# Side-chain chemistry at the interface of a minibinder and a PadR-like regulator

A binder for this site has to cover exposed hydrocarbon while accommodating the charges scattered among it. The target, a PadR-like family transcriptional regulator from Cyanobacteriota, presents helices on which aromatic and aliphatic side chains sit beside lysine, arginine and glutamate, together with a loop rich in aromatic residues. The binder is a 64-residue protein with three helices.

Target sequence: MALAHAILSVLINSPCSGYDLAKRFDQSVEGSVGFFWEASFQQIYRELNRLEEKGWLQAEKVLQENRPDKKIYSVTDSGKQQLCDWIVEAETATPLKNDLLVKLYAGYLVKRETIVSKLETHRREHHQRLAVYQEIEKKFFLKPQELPDDWKFKYVTLRCGIQSENAWLAWCDEMITFLSSPADTIDLKY

Starting binder sequence: SEEEKMREIARLLDMSADLLIMMVAAGSQDGKAVRTMRRLLSLVDEVRRTGSEEAIKRLRNFLT

Here is the predicted structure of the unmutated complex.
Amino acid sequence: MALAHAILSVLINSPCSGYDLAKRFDQSVEGSVGFFWEASFQQIYRELNRLEEKGWLQAEKVLQENRPDKKIYSVTDSGKQQLCDWIVEAETATPLKNDLLVKLYAGYLVKRETIVSKLETHRREHHQRLAVYQEIEKKFFLKPQELPDDWKFKYVTLRCGIQSENAWLAWCDEMITFLSSPADTIDLKY
Amino acid sequence: SEEEKMREIARLLDMSADLLIMMVAAGSQDGKAVRTMRRLLSLVDEVRRTGSEEAIKRLRNFLT
């Protein structure tokens, strides 16, 4: 699931310069989205060179008036085949690594109010994300079955995001209620 | 021309949706991602509401 496949996925739809591509991965740059993986400019350029050496990308130098020449990268037929082969491969489960869950596992060591406050903060963040995803759905995906196939796959991705945020919100609500239940009701043995 | 303007708007809206969905797929927990999506949606709204050259330019600059 390397950076290579993320780069191929972006470039196959939208050939661009290494700089423009790296901006999309760098969350500190205005307009950057970090949309697949966060990667430094050096990591992106190193991977672009590697993919070009493999023949999966090709670069065309474009002359620019009053600016340095830039290289526009595009995916070759071989690169497209590699991306397609990777898509049909079986997925490996992504390990869940979440500092919040570790903190909750050990959360009995601190004040319960502190833990509830953390859950409330995460609930607000998930609510904000859900609201944005729902706005995207309203603005671009009103009749999803009538969309072209590539847009249908965008819709599939969006629904995964929406359902994921709903699941997080439901978990937050349930656990805030559980942990806010008064000590006046239950004397749990560990 | 008006036809060129409408084609540019359609292109920019397509790019906007693609970028928004890539940000969803990335699943970043960073608050920057939410703010960036909101800004892009606001720029899309302005283009759809007004169709003005200023709105189109702002959206184009954001996407490129």

All structures are computed, and every statement about binding rests on a prediction for the interface rather than on a measurement. Each step introduces mutations into the parent sequence, meaning the best binder so far, and is judged against it.

## Helix 2 and its neighbors

In the first step, Q29L/L41F/V44A, predicted binding to the target is lower. In the parent sequence, binder L41 rests against target E135 and I136, binder V44 covers target F140, and binder Q29 only grazes the target. The variant has no reliable modelled pose, so its contacts are unknown. Phenylalanine may crowd the first site while alanine leaves the second underfilled.

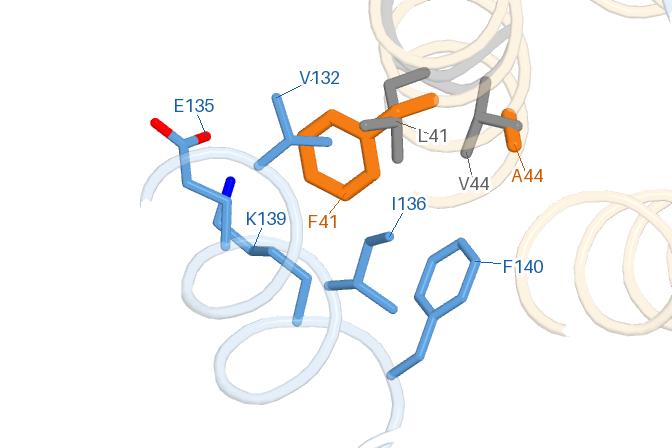
L41F and V44A near target E135, I136 and F140, with old side chains in gray, new ones in orange and target residues in blue. The close-ups each come from a single predicted structure, whose polar contacts are dashed; only those that persist from model to model count as bonds in the text.

The A17F/L41Q variant shows greatly reduced predicted binding. Binder A17 normally lies against target F140 and W151, where a phenyl ring may be hard to fit, and glutamine at binder position 41 would bring a polar amide toward target I136. Both explanations are tentative, since the variant cannot be placed with confidence.

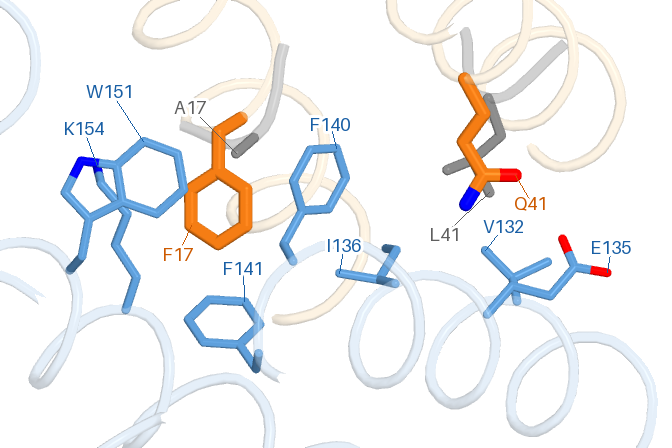
A17F and L41Q with target E135, I136, F140 and W151.

In this binder, L19I/A26S/S28A is predicted to boost binding. Binder residue 19 gives up its packing on target V33 and just reaches target R24, while binder S26 keeps the alanine's contacts with target F35 and F36. The hydrogen bond between binder residue 28 and target R129 disappears, but the backbone of binder Q29 now makes one, and Q29 also packs against that arginine. Binder D45 gains packing on target K139. The benefit may come from this resettling, and the variant becomes the parent sequence.

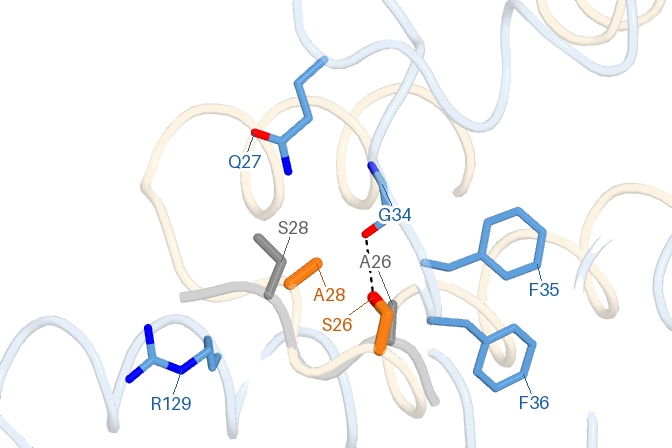
A26S and S28A with target F35, F36 and R129.

L41N/R48I yields a binder expected to grip the target less firmly than the parent sequence does. Binder N41 hydrogen-bonds to target E135 but no longer covers target I136. Binder I48 cannot reproduce the arginine's hydrogen bond to the backbone of target K139 and finds no stable partner. Binder R38 and F62 also lose packing, so the new polar contact apparently falls short of paying for the losses.

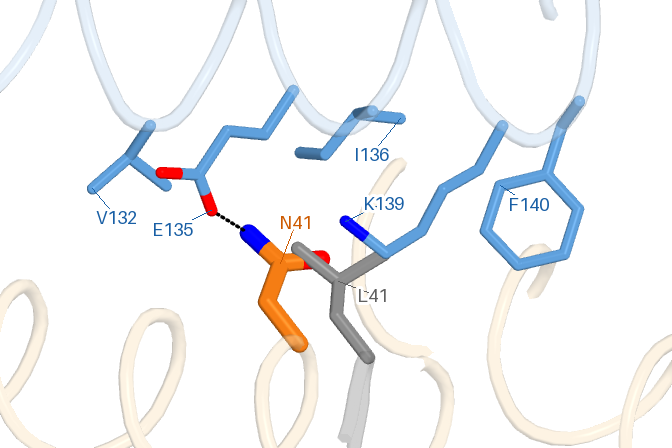
L41N with target E135, I136 and K139.

## The helical face of the target

For L13A/D14N/I21L/L41F, the computation gives much weaker binding. In the parent sequence, binder I21 nestles among target F141, K154, T157 and L158, while binder D14 rests on target W151 and binder L13 lies at the fringe. Leucine has the volume of isoleucine but branches differently, which could matter in so enclosed a site. With no dependable pose, and with L41 replaced as well, the cause stays open.

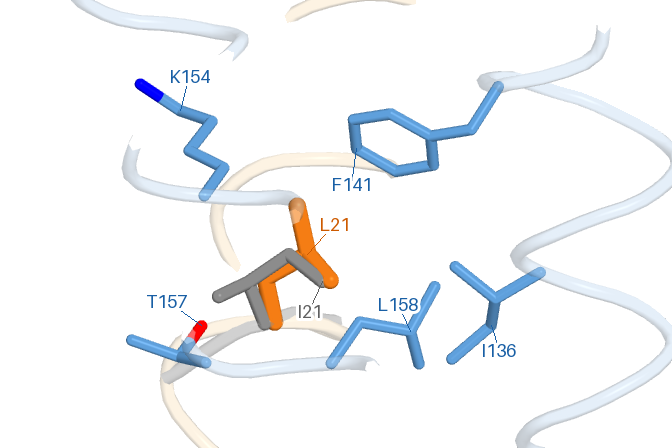
I21L among target F141, K154, T157 and L158.

The complex formed with the M22Q/L41R binder is likely far looser than that of the parent sequence. Binder M22 had packed against target V10 and F35, and binder L41 against target E135, I136 and K139. No trustworthy pose emerges. Although arginine might pair with the glutamate, both mutations put polar groups where hydrocarbon had been covered, a plausible cost.

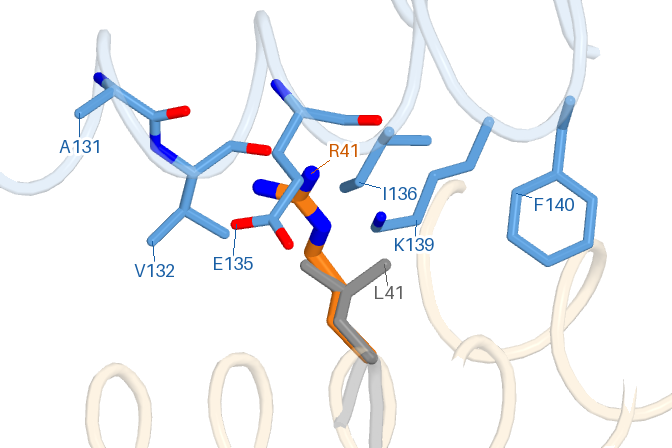
L41R, with the variant laid onto the earlier design's pose, near target E135, I136 and K139.

For L13M/Q29S/V34M/D45S, predicted binding is higher. The flexible methionines turn marginal contacts into packing, binder M13 against target F140 and binder M34 against target R129. Binder S29 stays against that arginine, though without the backbone hydrogen bond. Binder D45 had formed a salt bridge with target K139 while sitting close to the like charge of target E135; serine hydrogen-bonds to the lysine and presumably escapes the repulsion. All four mutations are carried forward, their separate contributions unresolved.

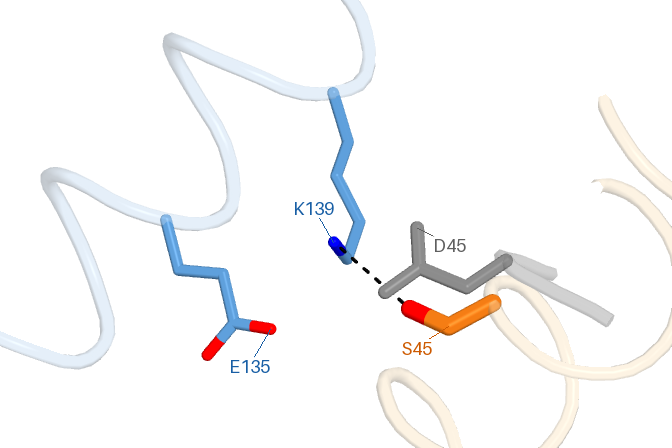
D45S with target E135 and K139.

The S26D/A28M/S45V/R48L variant shows sharply reduced binding in the prediction. By now binder S26 hydrogen-bonds to the backbone of target F35 and packs on target F36, and aspartate does neither. Binder V45 and L48 forfeit the hydrogen bonds to the side chain and backbone of target K139, with only the valine staying in contact. A new backbone hydrogen bond from binder M28 to target R129 appears insufficient to compensate.

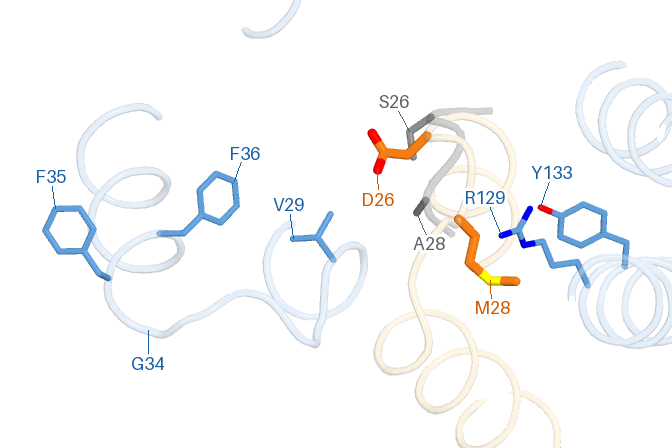
S26D and A28M with target F35, F36 and R129.

In this binder, A17L/S45V reduces predicted binding. Binder L17 touches more than alanine did, adding target F141 and K154 to F140 and W151. However, the neighboring binder residues M13, D14 and D18 lose their packing, as though the larger side chain props the helix away. Binder V45 again trades a hydrogen bond with target K139 for packing, so either mutation may be responsible.

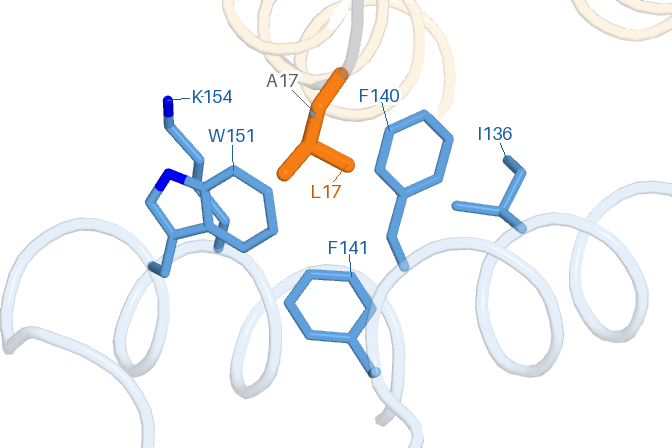
A17L with target F140, F141, W151 and K154.

I21A/M34F/F62L yields a binder predicted to hold the target far less firmly. Binder A21 retains target K154 but falls short of target F141, T157 and L158, probably leaving a hydrophobic hollow unfilled. Binder F34 spreads from target R129 onto V132 and Y133, yet binder M23, S29 and M37 each lose packing. Binder L62 still meets target V33, as phenylalanine did.

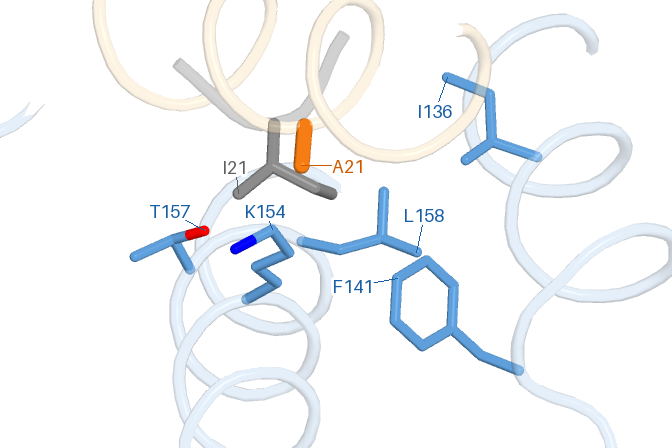
I21A with target F141, K154, T157 and L158.

## The target loop and the rim

The computed result for K32L/V44T/R48I/F62Y is weaker binding. Binder K32 had hydrogen-bonded to the backbone of target Q27, which leucine merely brushes. Binder I48 likewise replaces a hydrogen bond to the backbone of target K139 with packing. Binder T44 keeps target F140 and adds K139, and binder Y62 stays on target V33, leaving the lost hydrogen bonds as the most visible explanation.

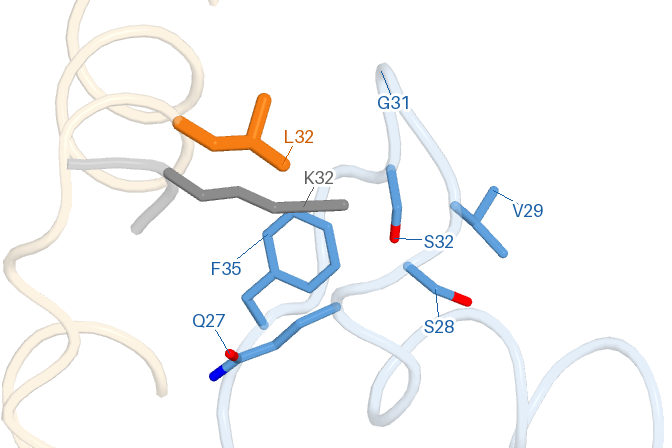
K32L beside target Q27, S28 and V29.

The complex with the A28K/R48M binder is likely about as tight as that of the parent sequence. Binder K28, replacing an alanine with little contact, packs on target F35 and E38 and forms a salt bridge with the latter. Binder S29 gains a hydrogen bond to target R129. Binder M48 lies against target K139 without the backbone hydrogen bond, so gains and losses may cancel. The parent sequence is retained.

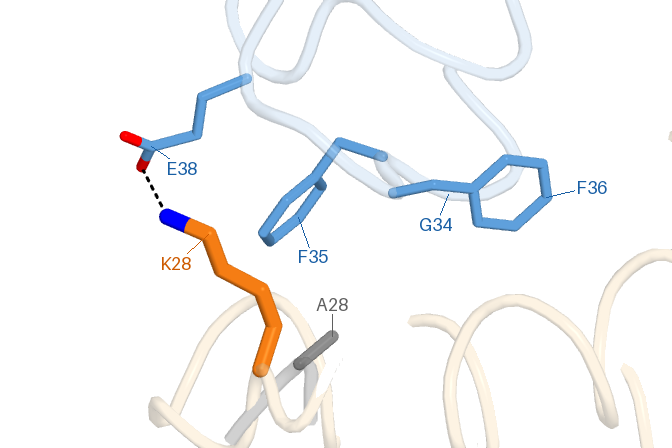
A28K with target F35 and E38.

For M15Q/T36Q/M37V/F62Y, binding is expected to be lower. Binder M37 had spanned target V132 and Y133, whereas the shorter valine scarcely reaches V132. Binder Q36 and Y62 both lose the packing their predecessors made on target V33, and binder residue 15 remains peripheral. Thinner hydrophobic coverage on both the target helix and the loop probably accounts for the decline.

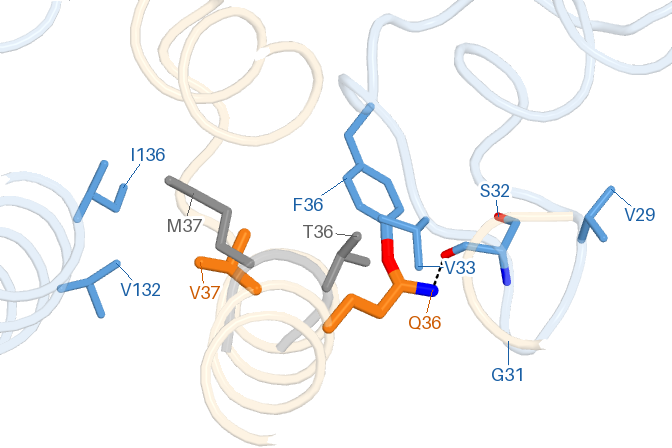
T36Q and M37V with target V33, V132 and I136.

The D30S/R48Q variant shows improved predicted binding. Binder Q48 preserves the hydrogen bond to the backbone of target K139 without bringing a positive charge near that lysine. Binder S30 lightly touches target F36, where aspartate had no lasting contact. The loop contacts also rearrange: binder M22 moves from target F36 to W37, binder M23 gains F36, and binder S26 gains W37. Binder D14 and D18 lose some packing. Either mutation could drive the improvement, and both enter the parent sequence.

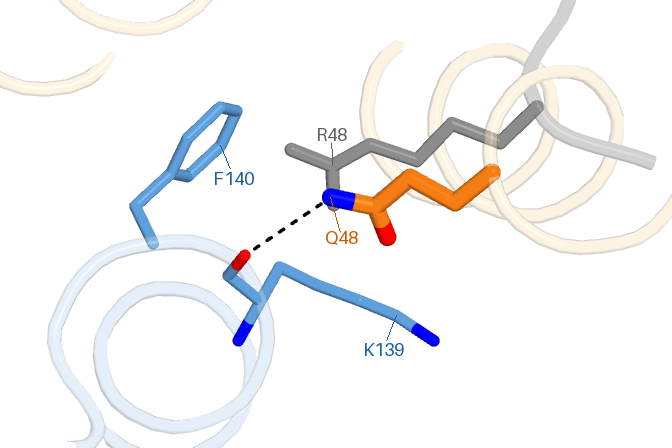
R48Q with target K139 and F140.

In this binder, M22I/M23H/A25S/S26A greatly reduces predicted binding. Binder M23 had covered target G34, F35 and F36, but histidine makes no persistent contact. Binder I22 keeps target W37 and loses F35, while binder A26 lacks the hydroxyl that presumably bonded to the F35 backbone. Binder residue 25 remains marginal. Binder K32 and A33 also release target F36, suggesting a broad loosening of the aromatic loop.

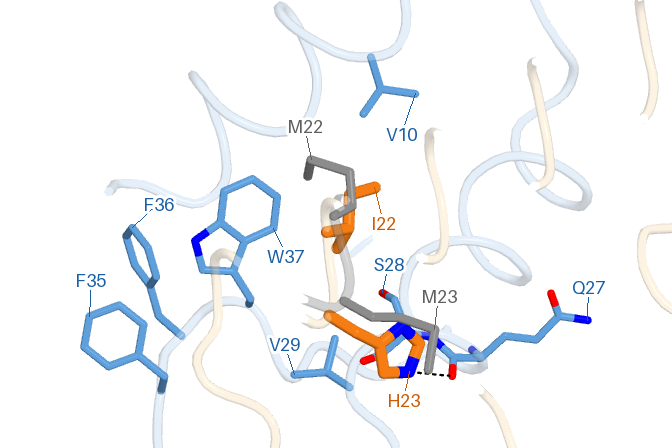
M23H and M22I with target F35, F36 and W37.

## The two anchoring surfaces of helix 1

D14N/A17E/I21S/F62Y yields a binder modelled to grip the target much less firmly. Binder E17 gains a salt bridge with target K154 but places a carboxylate among target F140, F141 and W151, where shedding water is probably costly. Binder S21, like alanine earlier, keeps only target K154 from the isoleucine's pocket. Contacts at binder positions 14 and 62 are essentially unchanged, which points to the other two mutations.

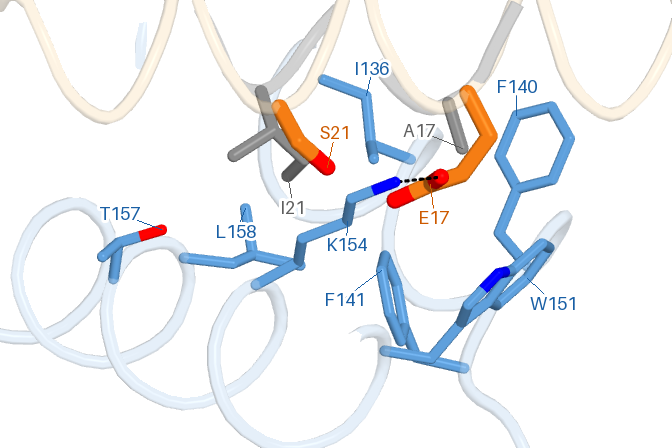
A17E and I21S with target F140, F141, W151, K154 and L158.

For M23Y/A28F/T36F, the computation indicates weaker binding. Binder Y23 keeps target F35 and F36 but loses G34, and binder F28 meets target F36 as alanine already did. Phenylalanine at binder position 36 loses the threonine's contact with target F36. Binder S26 also drops its hydrogen bond to the target backbone, and binder I19 leaves target R24 and V33. The added rings seem to disturb the fit to this loop.

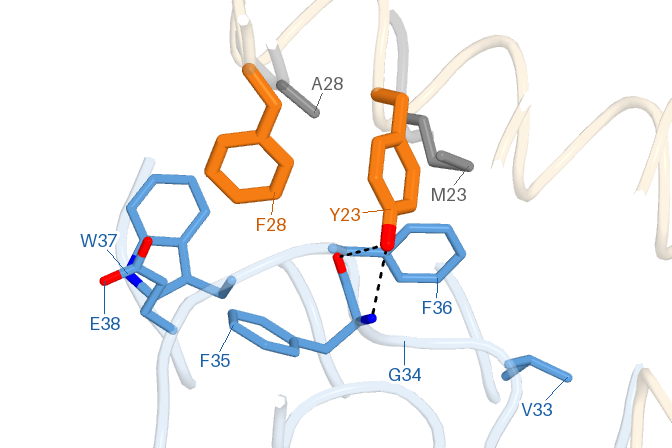
M23Y and A28F with target G34, F35 and F36.

## The assembled interface

The best design is the one reached with D30S/R48Q, and it carries L13M/L19I/A26S/S28A/Q29S/D30S/V34M/D45S/R48Q relative to the start. Its predicted binding is far stronger than that of the starting binder, and its interface is modelled with confidence.

Final binder sequence: SEEEKMREIARLMDMSADILIMMVASGASSGKAMRTMRRLLSLVSEVQRTGSEEAIKRLRNFLT

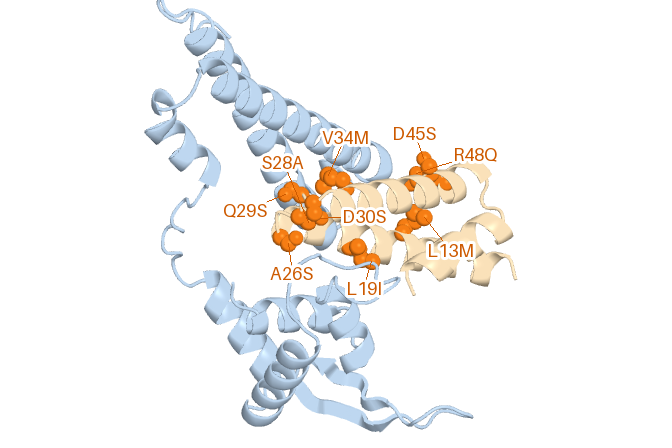
The whole final complex, with the target in pale blue, the binder in pale orange and side chains that differ from the start as orange spheres.

Because mutations always came in groups, preferences at single positions are inferences. On the target's helical face, the predictions favor a closely fitted hydrophobic core: binder I21 among target F141, K154, T157 and L158, a small residue at binder position 17 against target F140 and W151, and binder L41 over target I136. Every variant that replaces one of these three fares worse. Binder L20, V24, M37 and V44 complete this surface, with methionines at 13 and 34 extending its edges.

Along the target loop from G34 to W37, the predictions favor flexible methionines at binder positions 22 and 23 and a serine at 26 that bonds to the target backbone. At the rim, they favor binder K32 reaching the backbone of target Q27, and neutral hydrogen-bonding side chains, binder S45 and Q48, beside target K139.

The predictions argue against shrinking binder I21, enlarging binder A17, putting polar groups in the hydrophobic core or crowding the target loop with extra rings. A new salt bridge or hydrogen bond is unlikely to help if it comes at the expense of the surrounding packing.